The target was a chemoreceptor zinc-binding domain-containing protein from Burkholderiales, possibly represented by a single domain.

Target sequence: MGFFSRFFGTGDRADKKRPAQPDADAGAEEMGLDSRLAAQILAEIDIDTAIAAHENWKLRLLNYLDGKSDEDLRPEVICEDGRCDLGKWLHGPGRERLGKYPAFTVLVAQHKYFHVQASTVVAQAQSGNEAEARRVLNGSYRLASNQVVLMLKALKKGLGVR

Starting minibinder sequence: QISWDALDKEFFELNIKAIKELAKLGDEESKEMLREMQEEYEEMYEELKEEDFELADLLFVFIELVRKFLKQ

Predicted starting complex, target first:
Amino acid sequence: MGFFSRFFGTGDRADKKRPAQPDADAGAEEMGLDSRLAAQILAEIDIDTAIAAHENWKLRLLNYLDGKSDEDLRPEVICEDGRCDLGKWLHGPGRERLGKYPAFTVLVAQHKYFHVQASTVVAQAQSGNEAEARRVLNGSYRLASNQVVLMLKALKKGLGVR
Amino acid sequence: QISWDALDKEFFELNIKAIKELAKLGDEESKEMLREMQEEYEEMYEELKEEDFELADLLFVFIELVRKFLKQ
């Protein structure tokens, strides 16, 4: 029921007047818990840096396909979503803070899908399938990237960051 | 109709769920997020509709779903 509650911070103004929460530890302390939770998350991860890092992947992949990069990109490493800073947070502290919210589960799955698509671009290029690599980059990879970035922006708004 | 491996299908279903949940919130911020998603999906659809029919079909489903919710 609270899928997008405080995770998105999207103006649950209709819920603001509920002083008591039945299953919460302190029934009336919805606002204090949310402020403390937000402070913990902002101390653990820089969401703007995570967004920028994931937006920069498109440039990295494009340069790789164009022969303008000397990076040793490895599909088997790229597909492991737990290696990047966002992935470490999602599978560690983020899960502890937000794991009960369905929107968090969606973000985790979209982030995994993102890494699988990035891995696929590189794997296709290394197999000599440049046209397929570019099709993935401009198709399912682009969709995955847009979704991760959108959800991170929604998280940022939910935490009250300008 | 769309041939997806298990990961692609999970991603599709989760995106549908995210759209429906944003629509349930119904506030202006959630509607703005849905409008941004719709615009991005429409752009992708126009670019992909002759190059990747399976993804274009998926994008069309997302576009129609968002349009329905934004109409109330």
């Amino acid at each position: 029921m609270g899928f997008f509650s405080r995770f998105f911070g999207t103006g649950d103004r209709a819920d603001k007047k509920r002083p008591a929460q039945p299953d919460a530890d302190a029934g009336a302390e919805e606002m204090g818990l949310d402020s403390r939770l937000a402070a913990q998350i902002l101390a653990e991860i820089d969401i703007d840096t995570a967004i920028a890092a994931h937006e920069n992947w498109k440039l990295r992949l494009l340069n790789y396909l164009d022969g303008k990069s000397d990076e040793d990109l490895r599909p088997e490493v790229i597909c492991e979503d737990g290696r990047c800073d966002l992935g470490k947070w999602l599978h560690g502290p983020g899960r502890e803070r937000l794991g009960k919210y369905p929107a968090f589960t969606v973000l985790v799955a979209q982030h995994k899908y993102f890494h699988v698509q990035a891995s696929t671009v590189v794997a296709q290029a290394q197999s000599g399938n440049e046209a397929e690599a570019r099709r993935v980059l401009n198709g399912s990879y682009r969709l995955a990237s847009n979704q991760v970035v959108l959800m991170l922006k929604a998280l940022k708004k939910g935490l009250g960051v300008r | 109709q769309i041939s997806w491996d298990a990961l692609d299908k999970e991603f599709f279903e989760l995106n549908i769920k995210a759209i429906k949940e944003l629509a349930k919130l119904g506030d202006e911020e959630s509607k703005e997020m849905l409008r941004e998603m719709q615009e991005e999906y429409e752009e992708m659809y126009e670019e992909l509709k002759e190059e990747d029919f399976e993804l274009a079909d998926l994008l069309f489903v997302f576009i129609e779903l968002v349009r329905k919710f934004l109409k109330q």

None of these binders was made or assayed, and all structures and binding effects are computed predictions.

Round 1 introduced E10Y and Y41R, after which predicted binding was far worse than that of the starting design, which remained the working design. No reliable pose emerged. Binder Glu10 had made no steady contact, whereas Tyr41 had rested against target Leu143 and hydrogen-bonded to Gln147. A flexible, charged arginine may have been a poor replacement for that ring, although the two substitutions were not separated.

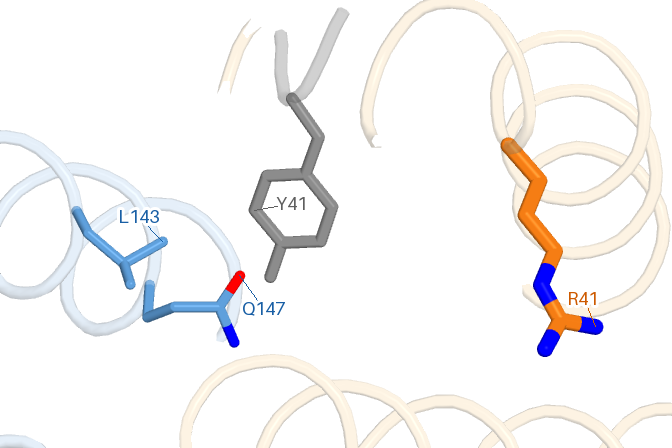
Y41R laid onto the earlier pose beside target Leu143 and Gln147, with the old side chain gray, the new one orange and target residues blue. Each close-up shows one of several predicted models, with close polar atoms joined by dashes; the discussion ignores those that don't recur across predictions.

In round 2, the predicted affinity of the L14F, E21Q, D27P and E47N variant came out far behind that of the working design. Its placement was uncertain. Binder Leu14 had fitted against target Val106 and Ala109, Glu21 had lain on Phe3 and Phe4, and Glu47 had formed a salt bridge with Arg142; binder Asp27 had no stable partner. Crowding at position 14 and the lost charge at 47 were both plausible causes.

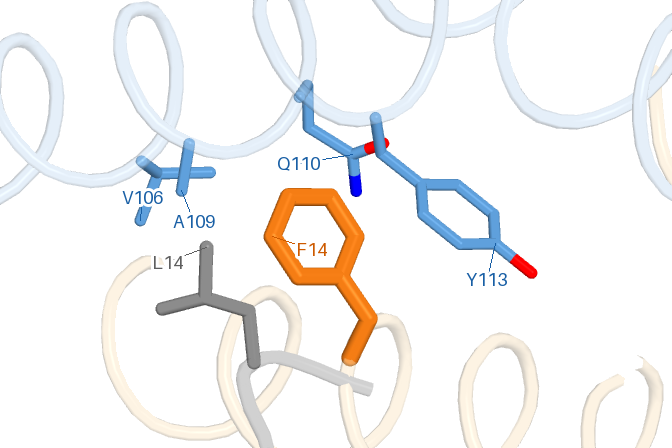
L14F with target Val106, Ala109, Gln110 and Tyr113.

Round 3 combined E21R and M44E, and the variant was predicted to perform far worse against the target than the working design. No dependable complex formed. Besides altering the binder residue next to target Phe3 and Phe4, the pair removed Met44 from target Arg142 and Leu143. Despite the nearby arginine, a carboxylate may have been costly to bury against the leucine.

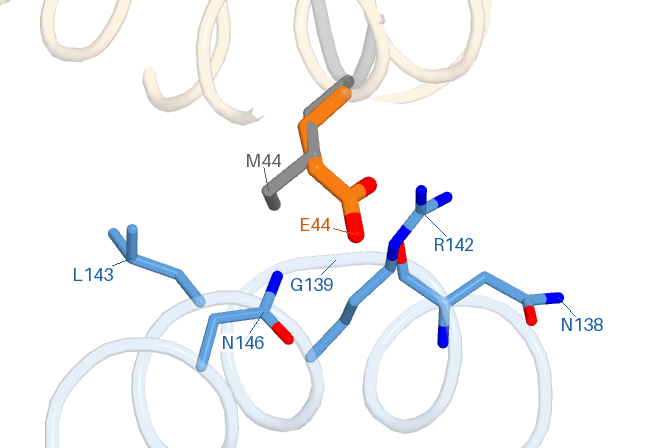
M44E laid onto the earlier pose, with target Asn138, Gly139, Arg142, Leu143 and Asn146.

When N15D and L25I were modeled in round 4, the complex was strongly destabilized, and its geometry could not be trusted. Binder Asn15 had hydrogen-bonded to target Gln110 and Gln147, and Leu25 had contacted target Phe4. Aspartate lacks the donor group of asparagine and adds a charge, which could have disrupted the bonds to the glutamines.

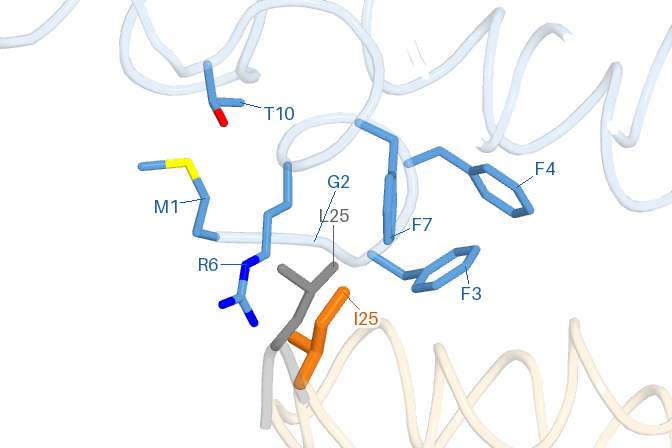
L25I with target residues including Phe3, Phe4, Arg6 and Phe7.

Round 5 brought D8M, F11M, M37R and E43N, and the predicted grip on the target was much looser than before. The variant had no credible pose. Binder Phe11 had sat among target Gln110, Tyr113, Leu143, Ala144 and Gln147. The binder also gave up Asp8, hydrogen-bonded to target Tyr113, Met37, lying on target Leu150, and Glu43, paired with target Arg142. No single loss could be blamed.

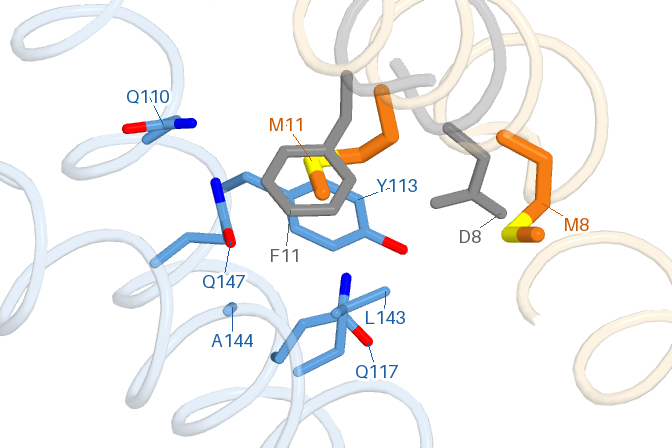
F11M and D8M laid onto the earlier pose, with target residues including Gln110, Tyr113, Leu143 and Gln147.

With E29D and E43D applied in round 6, predicted binding stayed about flat, and the working design was retained. The pose shifted. Binder position 29 only grazed target Lys157 with either side chain, while the shorter Asp43 lost the salt bridge to target Arg142. That bridge therefore appeared dispensable, perhaps because binder Glu47 was also available to pair with the arginine.

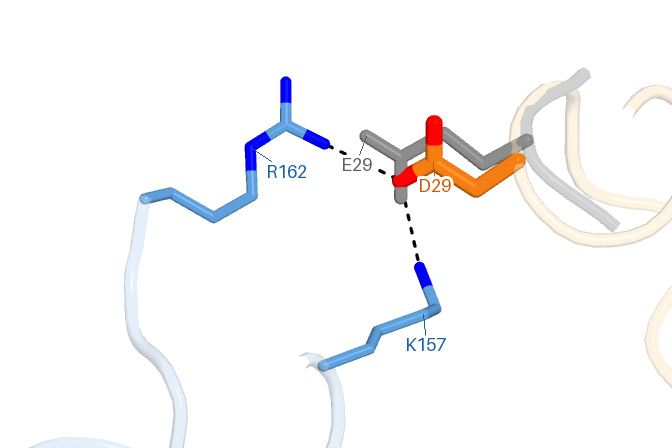
E29D near target Lys157 and Arg162, with the old binder laid onto the new pose.

After K17R and S30A in round 7, predicted binding was better than that of the working design, and both were adopted. Binder Arg17 lost the contact that lysine had made with target Phe3, but Ala30 met that ring, which serine had not steadily done. In the shifted pose, binder Leu22 reached target Phe7, and Leu25 reached Arg6 and Phe7. Better nonpolar coverage of the target's N-terminal helix may have explained the gain.

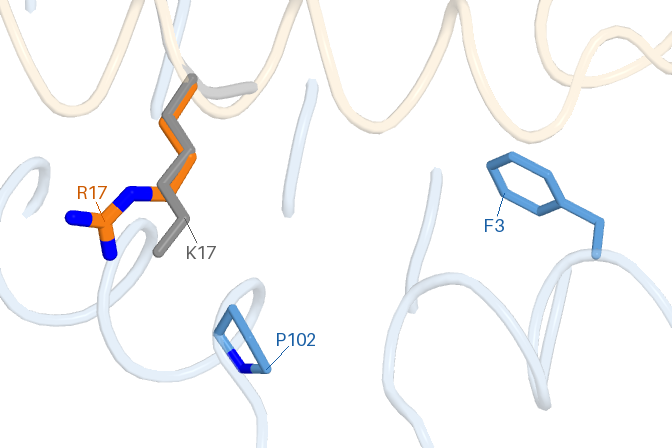
K17R with target Phe3 and Pro102.

In round 8, the computed affinity of the F11E and E32D variant fell far behind that of the working design. No convincing pose was found. Binder Glu32 had formed a salt bridge with target Lys157, which aspartate might not reach. Probably more serious, a charge replaced binder Phe11 in the largely nonpolar site formed by target Gln110, Tyr113, Leu143 and Ala144.

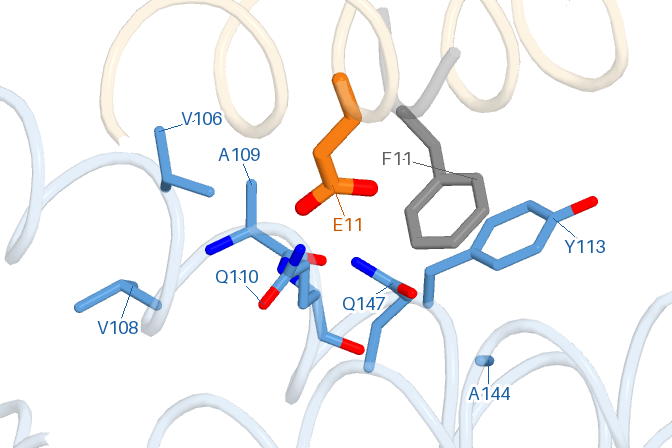
F11E laid onto the earlier pose, with target residues including Gln110, Tyr113, Ala144 and Gln147.

The round 9 variant, carrying L25I and E51I, was predicted to outperform the working design and replaced it. Binder position 25 moved from target Phe3, Arg6 and Phe7 to Ser5 and Phe8. Binder Leu22 exchanged target Phe7 for Phe4 and Phe8, and Met33 exchanged Phe3 for Phe4. Binder position 51 still only brushed target Arg135. Repacking of the phenylalanines may have helped, and the tolerance of L25I here pointed toward N15D as the liability in round 4.

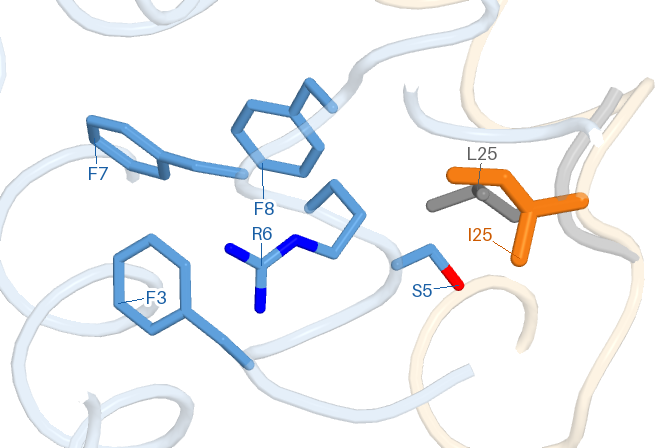
L25I with target Phe3, Ser5, Arg6, Phe7 and Phe8.

Modeling D8V and E47D in round 10 greatly destabilized the complex relative to the working design. Binder Asp47 kept the salt bridge to target Arg142, but Val8 could not hydrogen-bond to target Tyr113 and scarcely reached it. Binder Asn15 also lost its bond to target Gln110, though Ile51 settled against target Arg135. Valine, which is poorly suited to helices, may have loosened this end of the binder's first helix.

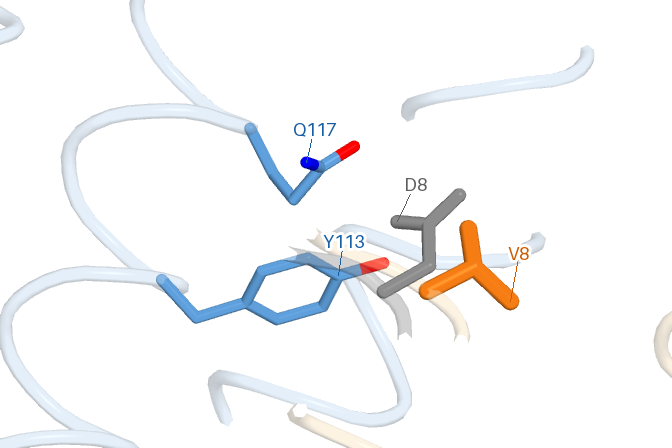
D8V with target Tyr113 and Gln117.

Round 11 combined F11M, M37I, E40N and M44L, and the modeled grip was far looser than that of the working design. The binder could not be placed with confidence. The substitutions again removed the binder's Phe11 ring, and also altered its contacts with target Leu150 (from Met37), Asn146 (a hydrogen bond from Glu40), and Arg142 and Leu143 (from Met44). Methionine may have filled the Phe11 site poorly, but the other changes confounded this reading.

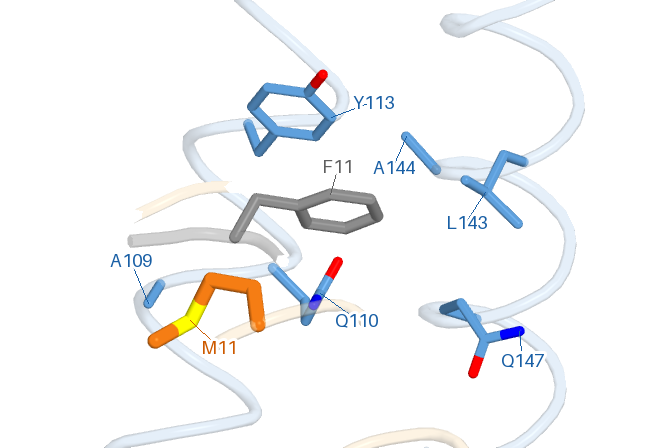
F11M with target Ala109, Gln110, Tyr113, Leu143, Ala144 and Gln147.

When L7S, A18L, M44L and E47D were applied in round 12, predicted binding went up, and all four entered the working design. Binder Leu18 reached target Phe7 and Met151, where alanine had made no steady contact, and Leu22 and Ile25 returned to target Phe7. Binder Leu44 and Asp47 preserved their predecessors' contacts, suggesting that neither had driven the losses in rounds 10 and 11. The added nonpolar packing probably outweighed the withdrawal of binder position 7 from target Tyr113 and Val116 and the lost bond from Asn15 to target Gln110.

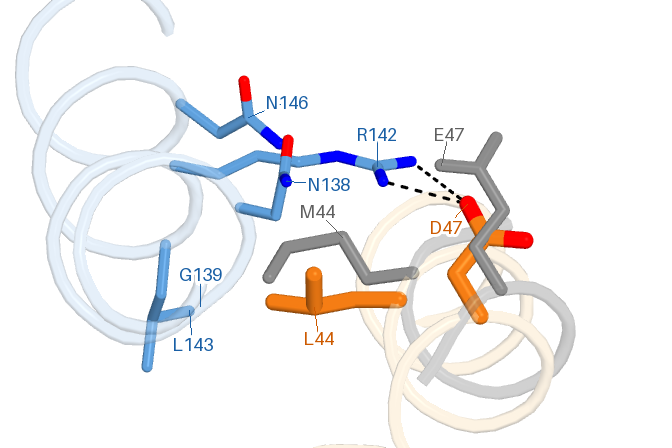
M44L and E47D with target Asn138, Gly139, Arg142, Leu143 and Asn146.

Following D8V and F11Y in round 13, predicted binding was worse than that of the working design. Binder Val8 again lacked the bond to target Tyr113. Binder Tyr11 kept target Gln110 and Tyr113 but lost Leu143 and Ala144, as though the nonpolar part of the site could not accommodate a hydroxyl. Binder Asn15 also lost its bond to target Gln147, and Met33 left target Ala154.

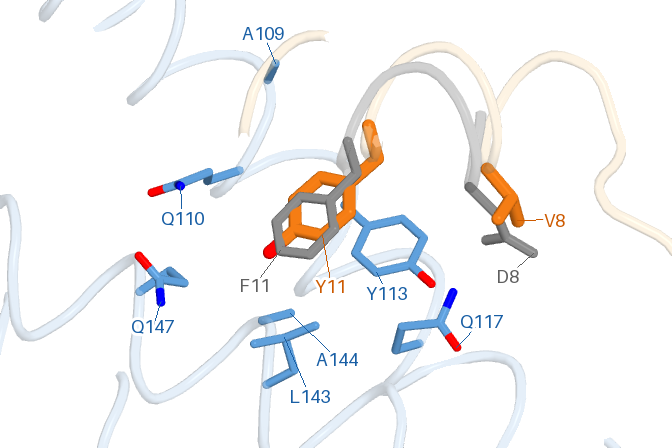
F11Y and D8V with target residues including Gln110, Tyr113, Leu143 and Ala144.

In round 14, the predicted affinity of the S7A and D52E variant came out far behind that of the working design. Binder position 7 remained marginal to target Tyr113, while Glu52 kept its contact with target Arg135 and added a salt bridge. The pose shifted, but these contacts did not account for the decline.

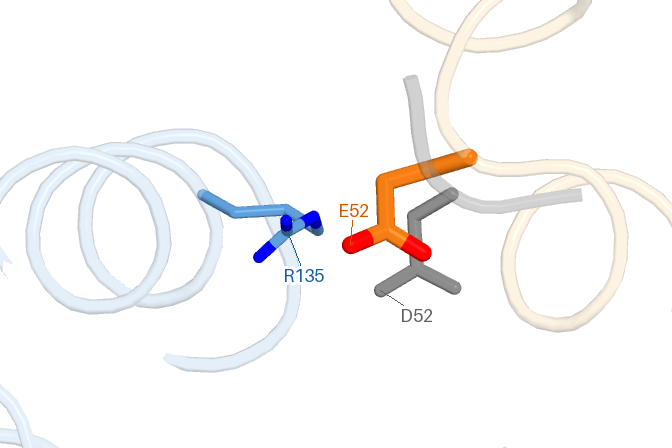
D52E with target Arg135.

Round 15 introduced E40Q and L48M, and the variant performed better in the prediction, becoming the working design. Binder Gln40 rested on target Asn146, which glutamate had only skimmed. Binder Met48 extended across target Arg135, Asn138 and Gly139, where leucine had met just the glycine, so the longer chain seemed to suit this surface. Hydrogen bonds formed from binder Asn15 to target Gln110 and from Tyr41 to target Gln147, although the bond from Asp8 to target Tyr113 was lost.

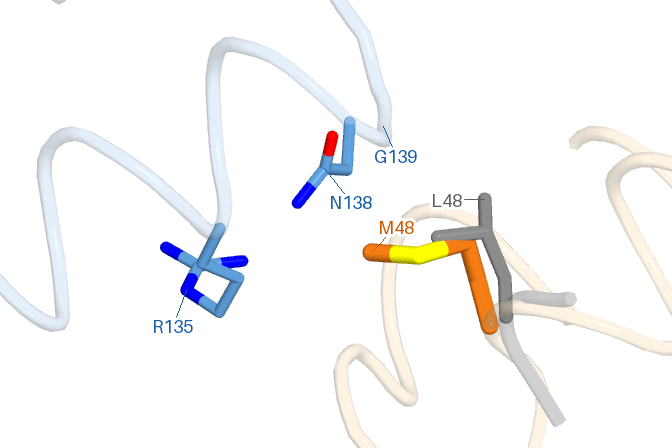
L48M with target Arg135, Asn138 and Gly139.

When F11Q and M48N were modeled in round 16, the complex was less stable than with the working design. Binder Gln11 retained target Tyr113 but lost Gln110 and Leu143. Binder Asn48 traded the broad packing of methionine for a hydrogen bond to the backbone of target Asn138. New polar contacts, including a salt bridge from binder Glu29 to target Arg6, apparently did not repay the lost packing.

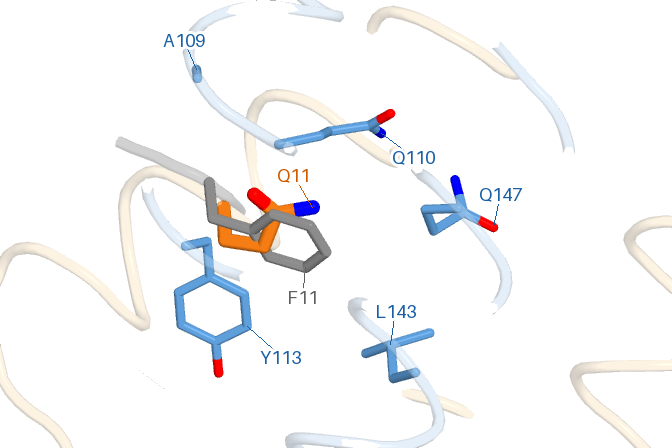
F11Q with target Ala109, Gln110, Tyr113, Leu143 and Gln147.

Round 17 made L22M, E43R, L44Q and L59H, leaving the predicted grip much looser than that of the working design. Binder Met22 lost target Phe3 and hardly met Phe7, and Arg43 no longer paired with the like-charged target Arg142. Binder Gln44 left target Arg142 and Leu143 to hydrogen-bond with Asn146, while His59 stayed on Leu143. More polar surroundings for that target leucine may have contributed.

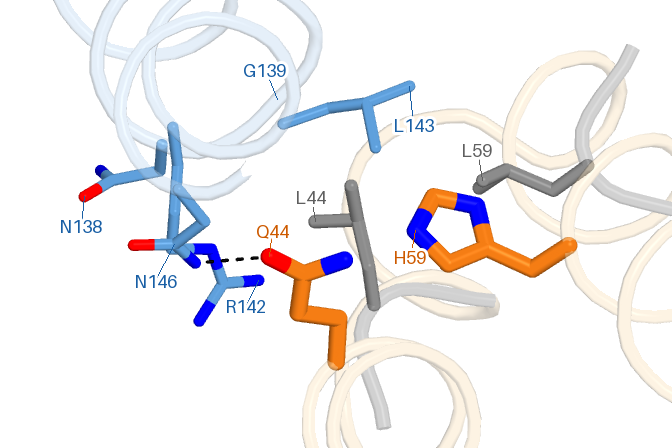
L44Q and L59H with target Asn138, Gly139, Arg142, Leu143 and Asn146.

With A6P and E10L applied in round 18, predicted binding stayed roughly level, and neither was adopted. Binder position 6 had no steady contact in either form, and Leu10 lay against target Ala109 as glutamate had. Added hydrophobicity seemed to bring little when it reached no new target surface.

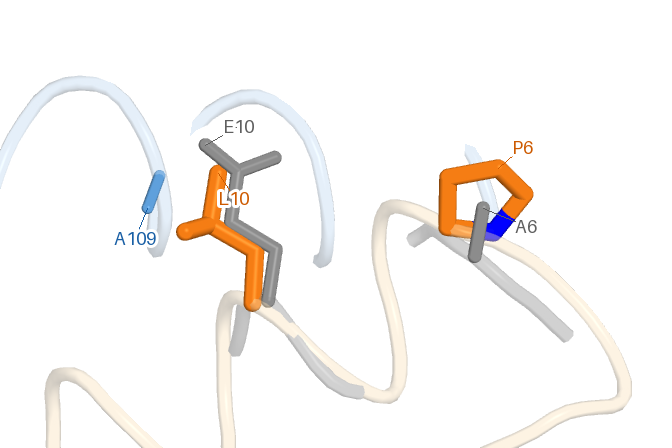
E10L and A6P, with target Ala109.

After A30H and M37W in round 19, predicted binding was worse than that of the working design. Binder His30 contacted target Arg6 instead of Phe3. Binder Trp37 added target Met151 to its contact with Leu150, but Glu10, Arg17 and Glu29 lost target Ala109, Pro102 and Phe3, respectively. The bulkier side chains may have displaced neighboring packing.

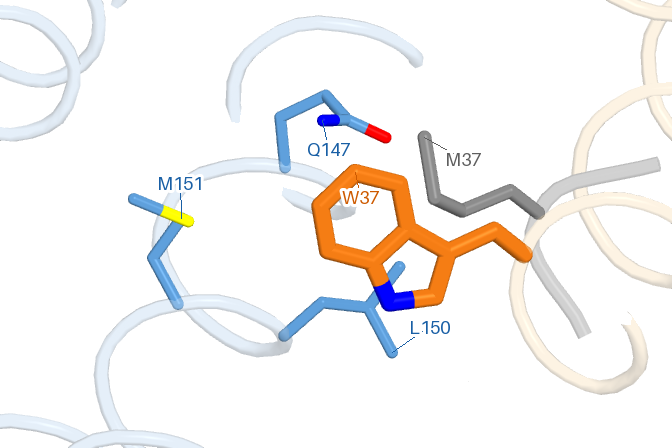
M37W with target Gln147, Leu150 and Met151.

The best design overall was that of round 15, carrying L7S, K17R, A18L, L25I, S30A, E40Q, M44L, E47D, L48M and E51I. It was predicted to bind far better than the starting design, with a confidently modeled interface.

Final sequence: QISWDASDKEFFELNIRLIKELAKIGDEEAKEMLREMQEQYEELYEDMKEIDFELADLLFVFIELVRKFLKQ

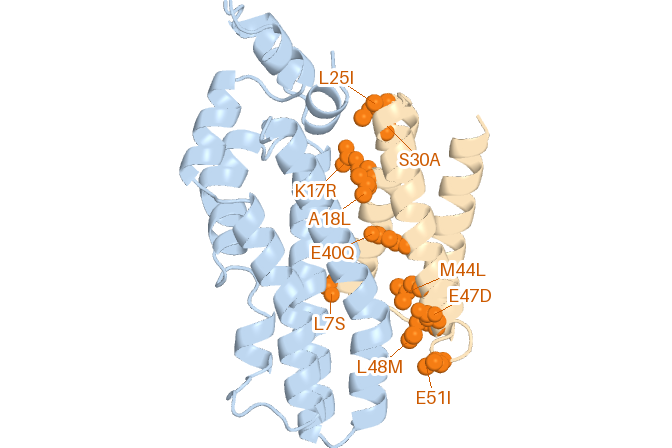
The final complex, with the target pale blue, the binder pale orange and side chains that differ from the start as orange spheres.

Although substitutions were never tested singly, the predictions favored broad nonpolar packing supported by selected polar contacts. Binder position 11 was best served by phenylalanine against target Gln110, Tyr113 and Leu143; every variant replacing it fared worse. Binder Leu18, Leu22, Ile25 and a small Ala30 covered the surface around target Phe3 and Phe7. Binder Met37 suited target Leu150, leucine or methionine at 44 suited target Leu143, and Met48 spanned target Arg135 to Gly139.

Among polar residues, the predictions favored binder Asn15 and Tyr41 at the target glutamines, Gln40 at target Asn146, Asp8 beside target Tyr113, an acid at 47 facing target Arg142, and Asp52 at target Arg135. They argued against charged or polar replacements at binder positions 11 and 44, extra bulk at 30 and 37, and giving up packing for a new hydrogen bond or salt bridge.